# Reading an antibody interface on methylmalonyl-CoA epimerase

The surface our binder covers on bacterial methylmalonyl-CoA epimerase runs from a helix, through a loop, into a strand, mixing charged and polar side chains with exposed hydrophobic ones. The binder is an antibody Fv with a heavy chain (HC) and a light chain (LC). None of these designs has been made or assayed, so every structure and binding effect is a prediction.

Target sequence: MIKIEHIGIAVKNLENSNQLFAKLFNQSPYKLEMVASEGVSTSFFQIGDNKIELLEATNEESPIYKFIEKKGEGIHHIAFDVKDIQQEMERLKNEGFILLNEIPKKGADNKLVCFLHPKTTNGVLIELCQEILEA

Starting Fv: VH: EVQLVQSGAEVKKPGSSVKVSCKASGGTFSDYAISWVRQAPGQGLEWMGVIIPRDGTTNYAQKFQGRVTITADESTSTAYMELSSLRSEDTAVYYCARSSSYLFYLDSWGQGTLVTVSS VL: NFMLTQPHSVSESPGKTVTISCTRSSGNILGMPIQWYQQRPGSAPTTVIYENSKRPSGVPDRFSGSIDSSSNSASLTISGLKTEDEADYYCQSVDGSTGSIVFGGGTKLTVL

This is the structural model for those sequences.
Amino acid sequence: MIKIEHIGIAVKNLENSNQLFAKLFNQSPYKLEMVASEGVSTSFFQIGDNKIELLEATNEESPIYKFIEKKGEGIHHIAFDVKDIQQEMERLKNEGFILLNEIPKKGADNKLVCFLHPKTTNGVLIELCQEILEA
Amino acid sequence: EVQLVQSGAEVKKPGSSVKVSCKASGGTFSDYAISWVRQAPGQGLEWMGVIIPRDGTTNYAQKFQGRVTITADESTSTAYMELSSLRSEDTAVYYCARSSSYLFYLDSWGQGTLVTVSS
Amino acid sequence: NFMLTQPHSVSESPGKTVTISCTRSSGNILGMPIQWYQQRPGSAPTTVIYENSKRPSGVPDRFSGSIDSSSNSASLTISGLKTEDEADYYCQSVDGSTGSIVFGGGTKLTVL
Repeated sequence: MIKIEHIGIAVKNLENSNQLFAKLFNQSPYKLEMVASEGVSTSFFQIGDNKIELLEATNEESPIYKFIEKKGEGIHHIAFDVKDIQQEMERLKNEGFILLNEIPKKGADNKLVCFLHPKTTNGVLIELCQEILEA
Repeated sequence: EVQLVQSGAEVKKPGSSVKVSCKASGGTFSDYAISWVRQAPGQGLEWMGVIIPRDGTTNYAQKFQGRVTITADESTSTAYMELSSLRSEDTAVYYCARSSSYLFYLDSWGQGTLVTVSS
Repeated sequence: NFMLTQPHSVSESPGKTVTISCTRSSGNILGMPIQWYQQRPGSAPTTVIYENSKRPSGVPDRFSGSIDSSSNSASLTISGLKTEDEADYYCQSVDGSTGSIVFGGGTKLTVL
């Protein structure tokens, strides 16, 4: 793993939380990504080399909706940048971690992503992410 | 770098429709949002709506809801804006503009298309 | 829904400094980033400032953007004014509640 890439925060209302976190950080979000097919709208804040992502559910089937319903607003996941996501997934599987997806999938911000089941990580949802680079 | 090239000027009668095209070159078309912005003579910029070509999601300004249709064709890297039931106050230059941050920053603009509505 | 209010016109002499304001009517101005566009007569707009204070490549550093949270406003400052700076200037933000782009009314800059 190279670094913490971002922390994802589940919020009920993205506009209100953009206002709140913009005051906290004294800066505006730099990107909004609206993907209705994935049930999430995301605002991005750049904090040094790391990002804060605010995530709002766009429907009741969203993992963010279900998270908030059960736990309220708060930190949803921590994401780590990796050099080779396939290799890292194989290594972590051999170490006894449970992968939530067997093949990397395309996530937000032009990343390949894989999630680890939180029961093997002290209740923390962990994301592996790799920048998609075109040859 | 991205370039946006729009279709040519049009003269239309009231009650008709106009469809303006916006062809993108450079970059990946599906990674961007395409907005349409118009400017009446001597007036400011007015946002009409946006399309996200990746999934076809659209959002229209309330003023144009019901009269505007924005579409995209990924195979030709072209977005379209159609405005129906034209009135003389729809006489304007119509711009397409692209954003890599979806809605925040219109980083590339087409040259504009003059649409004149007169009897 | 909110508005971005700009002065209708400003003027100043070559070599001097001008500031164009952009005031948000409701909600915190930091909640969404502010862009500034320059439009010369007969031309499409071009970006001079994005993300509150950043300049695209090729825009001279005499163009600067800033945010004043206490007045809920953004400013475009142009120092060392040149006659070619004479143009219309628009600020722009986003209404996150509707997903709509919002432009200011525009400011005509005259360089006398």

Numbering is sequential along each chain. Binder residues carry HC or LC, and unprefixed residues belong to the target.

At the start, CDR-L1 lies across the helix and loop, CDR-H3 rests against the strand, and LC R24 forms a salt bridge with E15. Each variant is built from the current lead and compared with it.

## CDR-L1 beside the helix

Q: LC G31 grazes N18, Q19, A22 and P29, while LC M32 brushes E15, N18, S28 and P29. Does LC G31I with LC M32H improve predicted binding?

A: No, it is a large regression. The variant has no reliable pose. A bulky isoleucine may crowd the helix, or histidine may replace methionine poorly, but we cannot separate the effects.

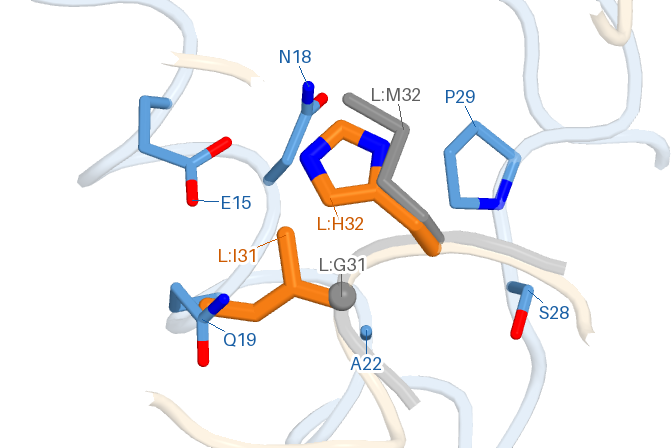
LC G31I and LC M32H are laid onto the earlier pose near E15, N18, Q19 and P29, with old side chains gray, new ones orange and target residues blue. In every panel, a dashed line is a polar contact in that particular model; the text goes by what most predictions agree on, which may be fewer bonds.

Q: Would LC M32L alone, changing that lightly touching methionine, help or hurt the modelled interaction?

A: It hurts badly, leaving the binder's placement uncertain. Leucine is also hydrophobic, so methionine's flexible, unbranched shape may be what matters.

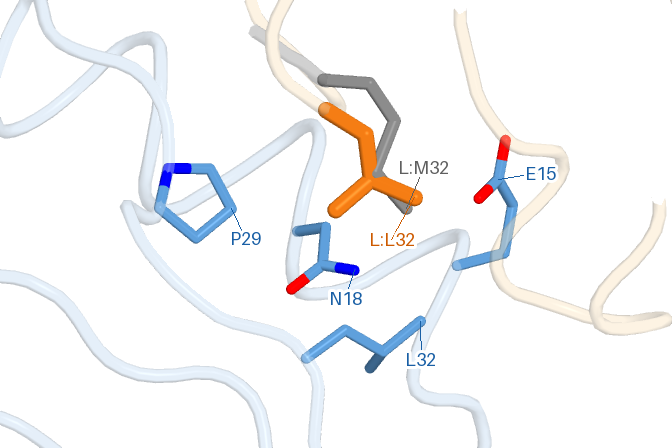
LC M32L is shown with E15, N18, P29 and L32.

## The HC loops and the target's loop and strand

Q: HC D55, in CDR-H2, has no stable contact with the target. Is HC D55S favourable or unfavourable for predicted binding?

A: Strongly unfavourable, and no dependable complex emerges. The contacts do not explain this, though the aspartate might support its own loop.

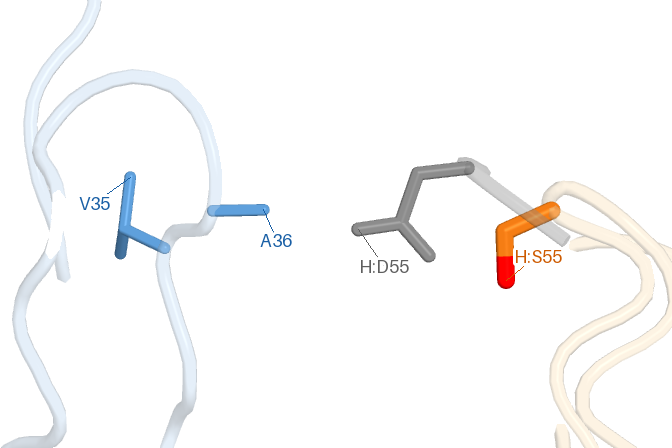
HC D55S is shown near V35 and A36.

Q: HC F104 lies against P29, Y30, K31 and L32. LC L30 rests on N26 and Q27 and makes a backbone hydrogen bond to S28. Does HC F104A with LC L30G improve computed binding?

A: No, it is far worse, with no settled pose. Both mutations strip away hydrophobic surface, and either could be responsible.

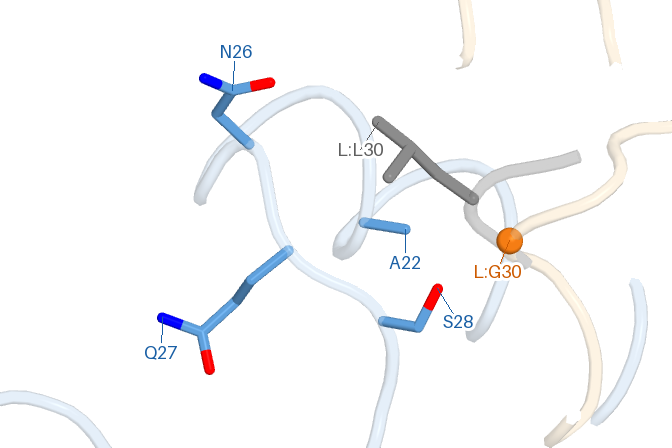
LC L30G is shown with A22, N26, Q27 and S28.

Q: Neither HC D55 nor HC L103 steadily touches the target. Would HC D55T with HC L103F help or hurt?

A: The pair hurts predicted binding greatly, and the docking becomes uncertain. Direct contacts offer no explanation, but altered loop shape is a possibility.

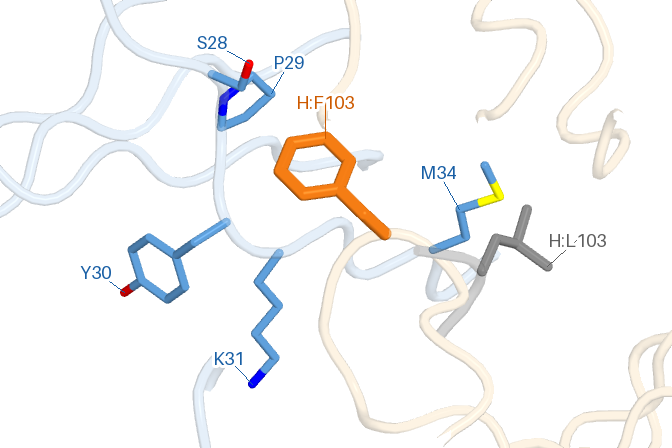
HC L103F is laid onto the earlier pose near P29, Y30, K31 and M34.

Q: HC R54 sits close to the similarly positive K106, and HC S100 has no lasting target contact. Is HC R54E with HC S100D favourable or unfavourable?

A: Very unfavourable in the prediction. Reversing the charge looks attractive on paper, but there is no trustworthy pose to show a salt bridge. The added acids may disturb the loops or be costly to bury.

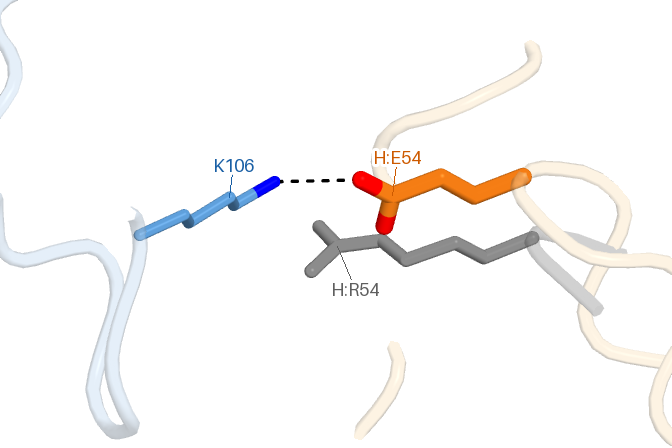
HC R54E is shown beside K106.

Q: HC S101 skims Y30, K31 and L32, and LC L30 lies on the target's loop. Does HC S101T with LC L30A improve expected binding?

A: No, it falls far behind and has no clear placement. Alanine may be too short to replace leucine's packing, although threonine could share the blame.

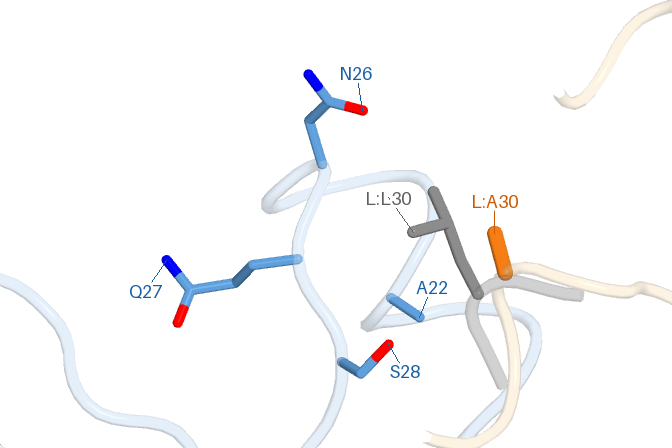
LC L30A is laid onto the earlier pose beside A22, N26, Q27 and S28.

Q: Would LC L30F alone, enlarging the side chain against N26 and Q27, help or hurt?

A: It hurts modelled binding severely, and no reliable pose remains. Taken with the glycine and alanine variants, this suggests that the site suits leucine's particular size and shape.

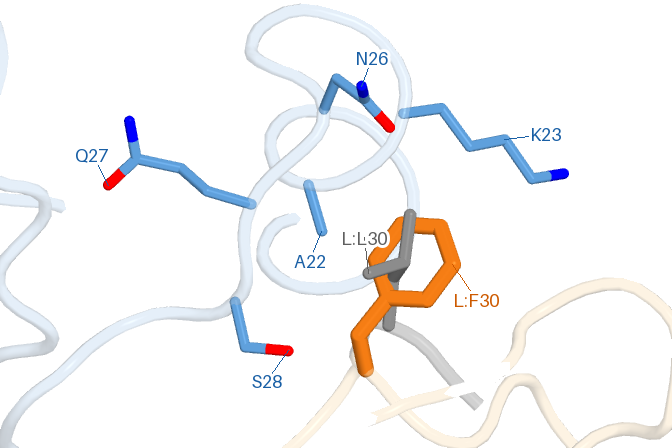
LC L30F is shown with A22, K23, N26, Q27 and S28.

Q: HC Y102 presses against K31, L32 and E33, while HC R54 neighbours K106. Is HC R54E with HC Y102F favourable or unfavourable?

A: Unfavourable for predicted binding, with an uncertain pose. Phenylalanine keeps the ring but lacks the hydroxyl, and either that loss or the charge reversal may be costly. The starting design is still the current lead.

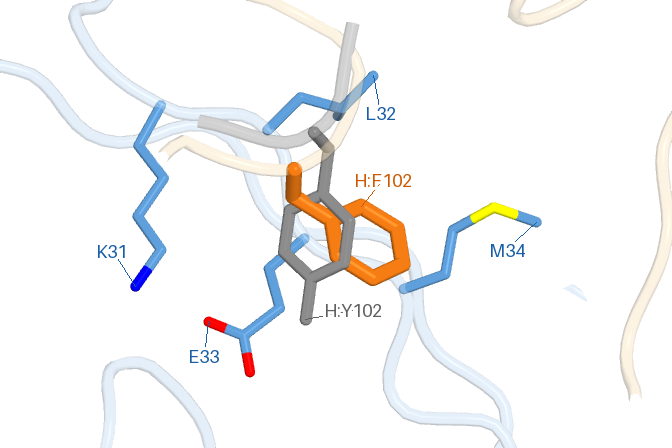
HC Y102F is shown with K31, L32, E33 and M34.

## Around Q19 and the adjoining loop

Q: LC N28 makes a backbone hydrogen bond to Q19 and leans on K23. Does LC N28L improve predicted binding?

A: Yes, and this variant becomes the current lead. Leucine keeps the hydrogen bond and now packs against Q19. The gain probably comes from covering the nonpolar stem of glutamine's side chain.

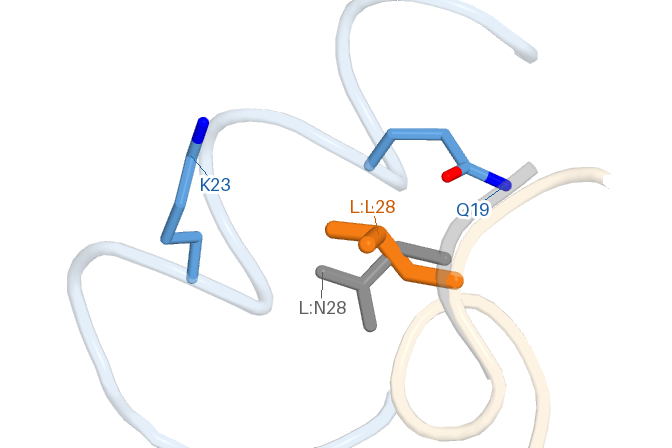
LC N28L is shown with Q19 and K23.

Q: HC D55 lacks a steady partner, and LC G31 only grazes the helix and P29. Would HC D55F with LC G31S help or hurt?

A: The pair hurts computed binding. Phenylalanine reaches M34 and V35, and serine meets Q19, but HC Y102 loses the contact with M34 that it has in the current lead. That loss, or removal of the aspartate, may outweigh the new packing.

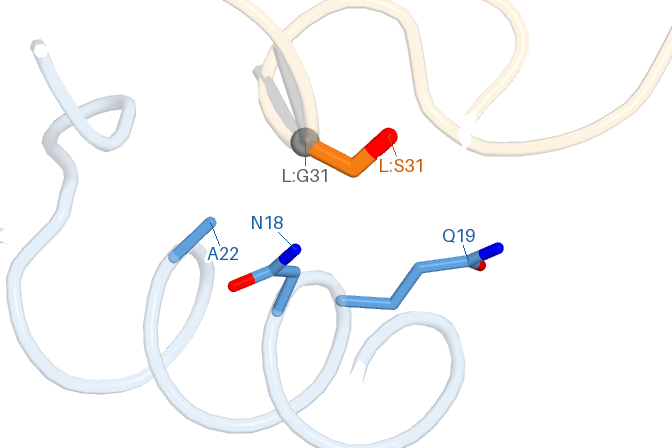
LC G31S is shown with N18, Q19 and A22.

Q: LC L28 holds Q19 through packing and a backbone hydrogen bond, while LC M32 brushes N18, S28 and P29. Is LC L28K with LC M32H favourable or unfavourable?

A: Strongly unfavourable in the model, with no convincing placement. Lysine might be repelled by nearby K23, but every replacement of LC M32 has accompanied a large loss, so histidine is also suspect.

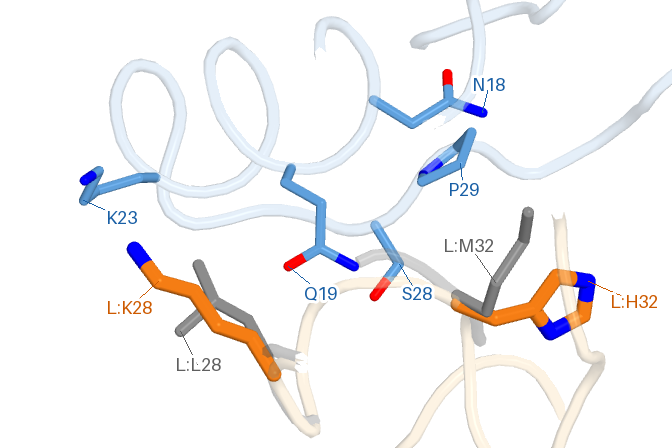
LC L28K and LC M32H are laid onto the earlier pose near N18, Q19, K23, S28 and P29.

Q: HC Y102 now rests on L32 and M34. LC L30 touches A22, N26 and Q27, with its backbone bond to S28. Does HC Y102F with LC L30Y improve predicted binding?

A: No, it is a steep regression without a dependable pose. As with LC L30F, an aromatic ring may fit the loop poorly, though the HC mutation could contribute.

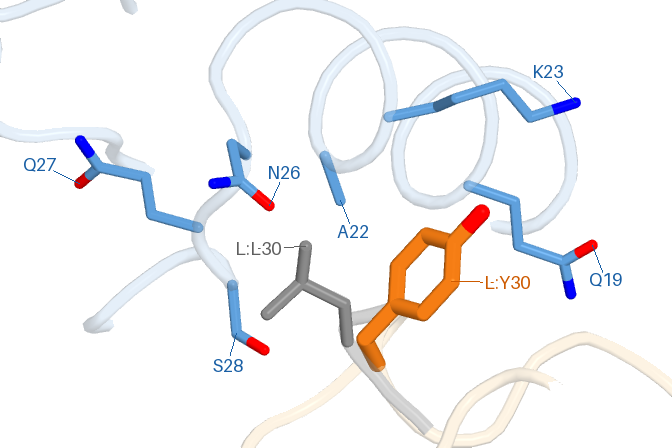
LC L30Y is shown with A22, K23, N26, Q27 and S28.

## The strand and its neighbours

Q: HC F104 covers P29 through L32, while LC G99, in CDR-L3, has no consistent contact. Would HC F104V with LC G99K help or hurt?

A: The pair helps predicted binding, and both mutations join LC N28L in the current lead. Valine gives up P29 but retains Y30, K31 and L32, and lysine forms a salt bridge with E56. Elsewhere, HC I52 gains packing against M34, as does LC M32 against L32. The new charge pair may add attraction while the smaller valine lets neighbours settle closer, but neither mutation can claim the credit alone.

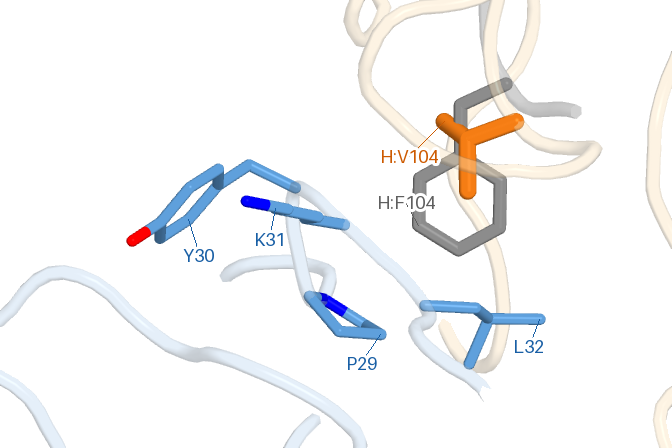
HC F104V is shown with P29, Y30, K31 and L32.

Q: HC D55 now just reaches A36, and LC G27 lightly touches Q19. Is HC D55R with LC G27T favourable or unfavourable?

A: Unfavourable for modelled binding. Arginine forms a salt bridge with E33 and touches V35, and threonine packs against Q19. HC Y102 picks up K31 and E33, and LC K99 meets M34. However, HC I52 and HC Y102 both leave M34, and HC V104 leaves L32. That hydrophobic packing may be worth more than what replaces it.

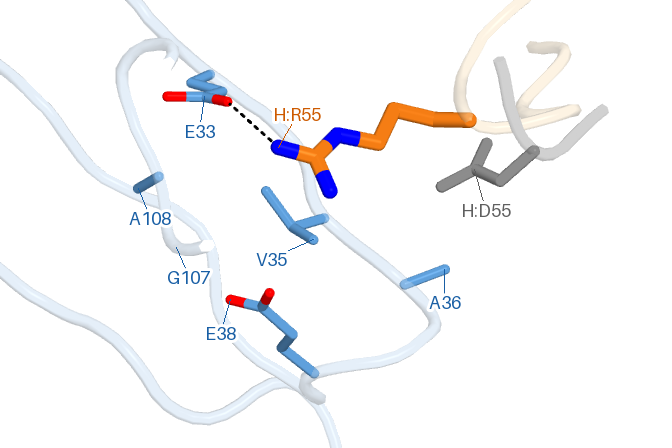
HC D55R is shown near E33, V35, A36 and E38.

Q: HC T57 makes only glancing contact with A36. Does HC T57L improve expected binding?

A: No, it is about the same, and the current lead stays. Leucine finds no steady partner, so its added hydrophobic surface probably goes unused.

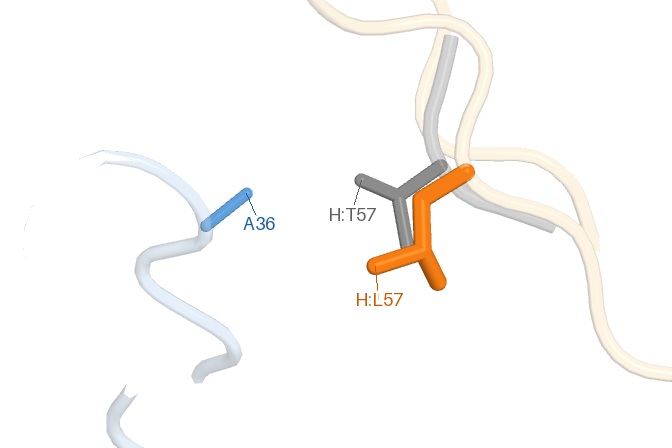
HC T57L is shown near A36.

## The LC loops around E15 and N18

Q: LC G31 skims N18, Q19, A22 and P29, and LC G96 makes a backbone hydrogen bond to E15. Would LC G31S with LC G96A help or hurt?

A: The pair helps predicted binding and is carried forward. Serine packs against N18 and Q19, while alanine keeps the bond to E15 and adds packing there. Small side chains may fill gaps left by glycine and stiffen the loops. LC G31S also appears in a losing variant, with HC D55F, so its own contribution remains unknown.

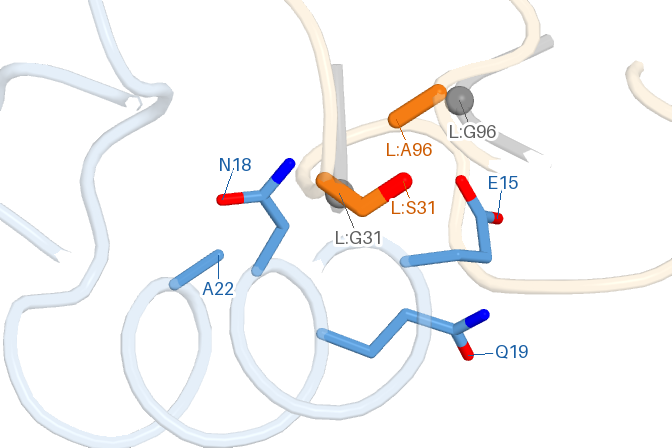
LC G31S and LC G96A are shown with E15, N18, Q19 and A22.

## The whole interface

This last variant is the best overall, carrying HC F104V with LC N28L, LC G31S, LC G96A and LC G99K. Its predicted binding is far better than the starting design's, and its interface is modelled with confidence.

Final Fv: VH: EVQLVQSGAEVKKPGSSVKVSCKASGGTFSDYAISWVRQAPGQGLEWMGVIIPRDGTTNYAQKFQGRVTITADESTSTAYMELSSLRSEDTAVYYCARSSSYLVYLDSWGQGTLVTVSS VL: NFMLTQPHSVSESPGKTVTISCTRSSGLILSMPIQWYQQRPGSAPTTVIYENSKRPSGVPDRFSGSIDSSSNSASLTISGLKTEDEADYYCQSVDASTKSIVFGGGTKLTVL

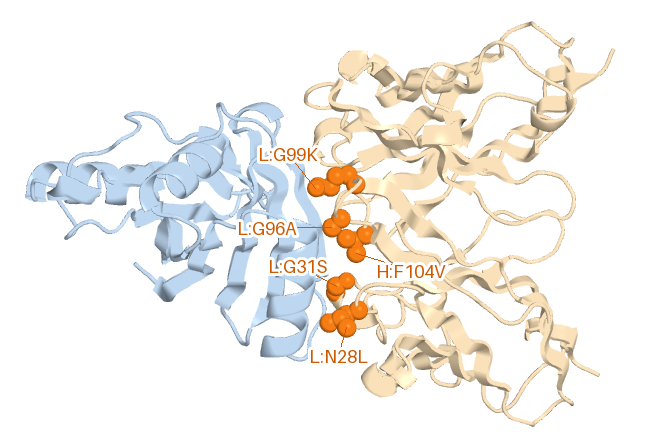
The final complex shows the target in pale blue and the binder in pale orange, with side chains that differ from the start as orange spheres.

Along the helix, the predictions favour leucine at LC 28 against Q19 and K23, together with small side chains at LC 31 and LC 96. The backbone hydrogen bonds to Q19 and E15 stay intact. At the target's loop, they favour leucine at LC 30 and methionine at LC 32.

On the strand, they favour hydrophobic cover for L32 and M34, supplied by HC I52, HC Y102 and HC V104. Salt bridges join LC R24 to E15, LC K99 to E56 and HC D31 to K106. Some like charges remain close, including HC R54 and K106, yet both variants that reverse this arginine's charge fare worse.

The predictions argue against aromatic or very small residues at LC 30, and against replacing LC M32 or HC D55, however slight their contacts look. They also discourage gaining new contacts at the expense of the existing packing on L32 and M34.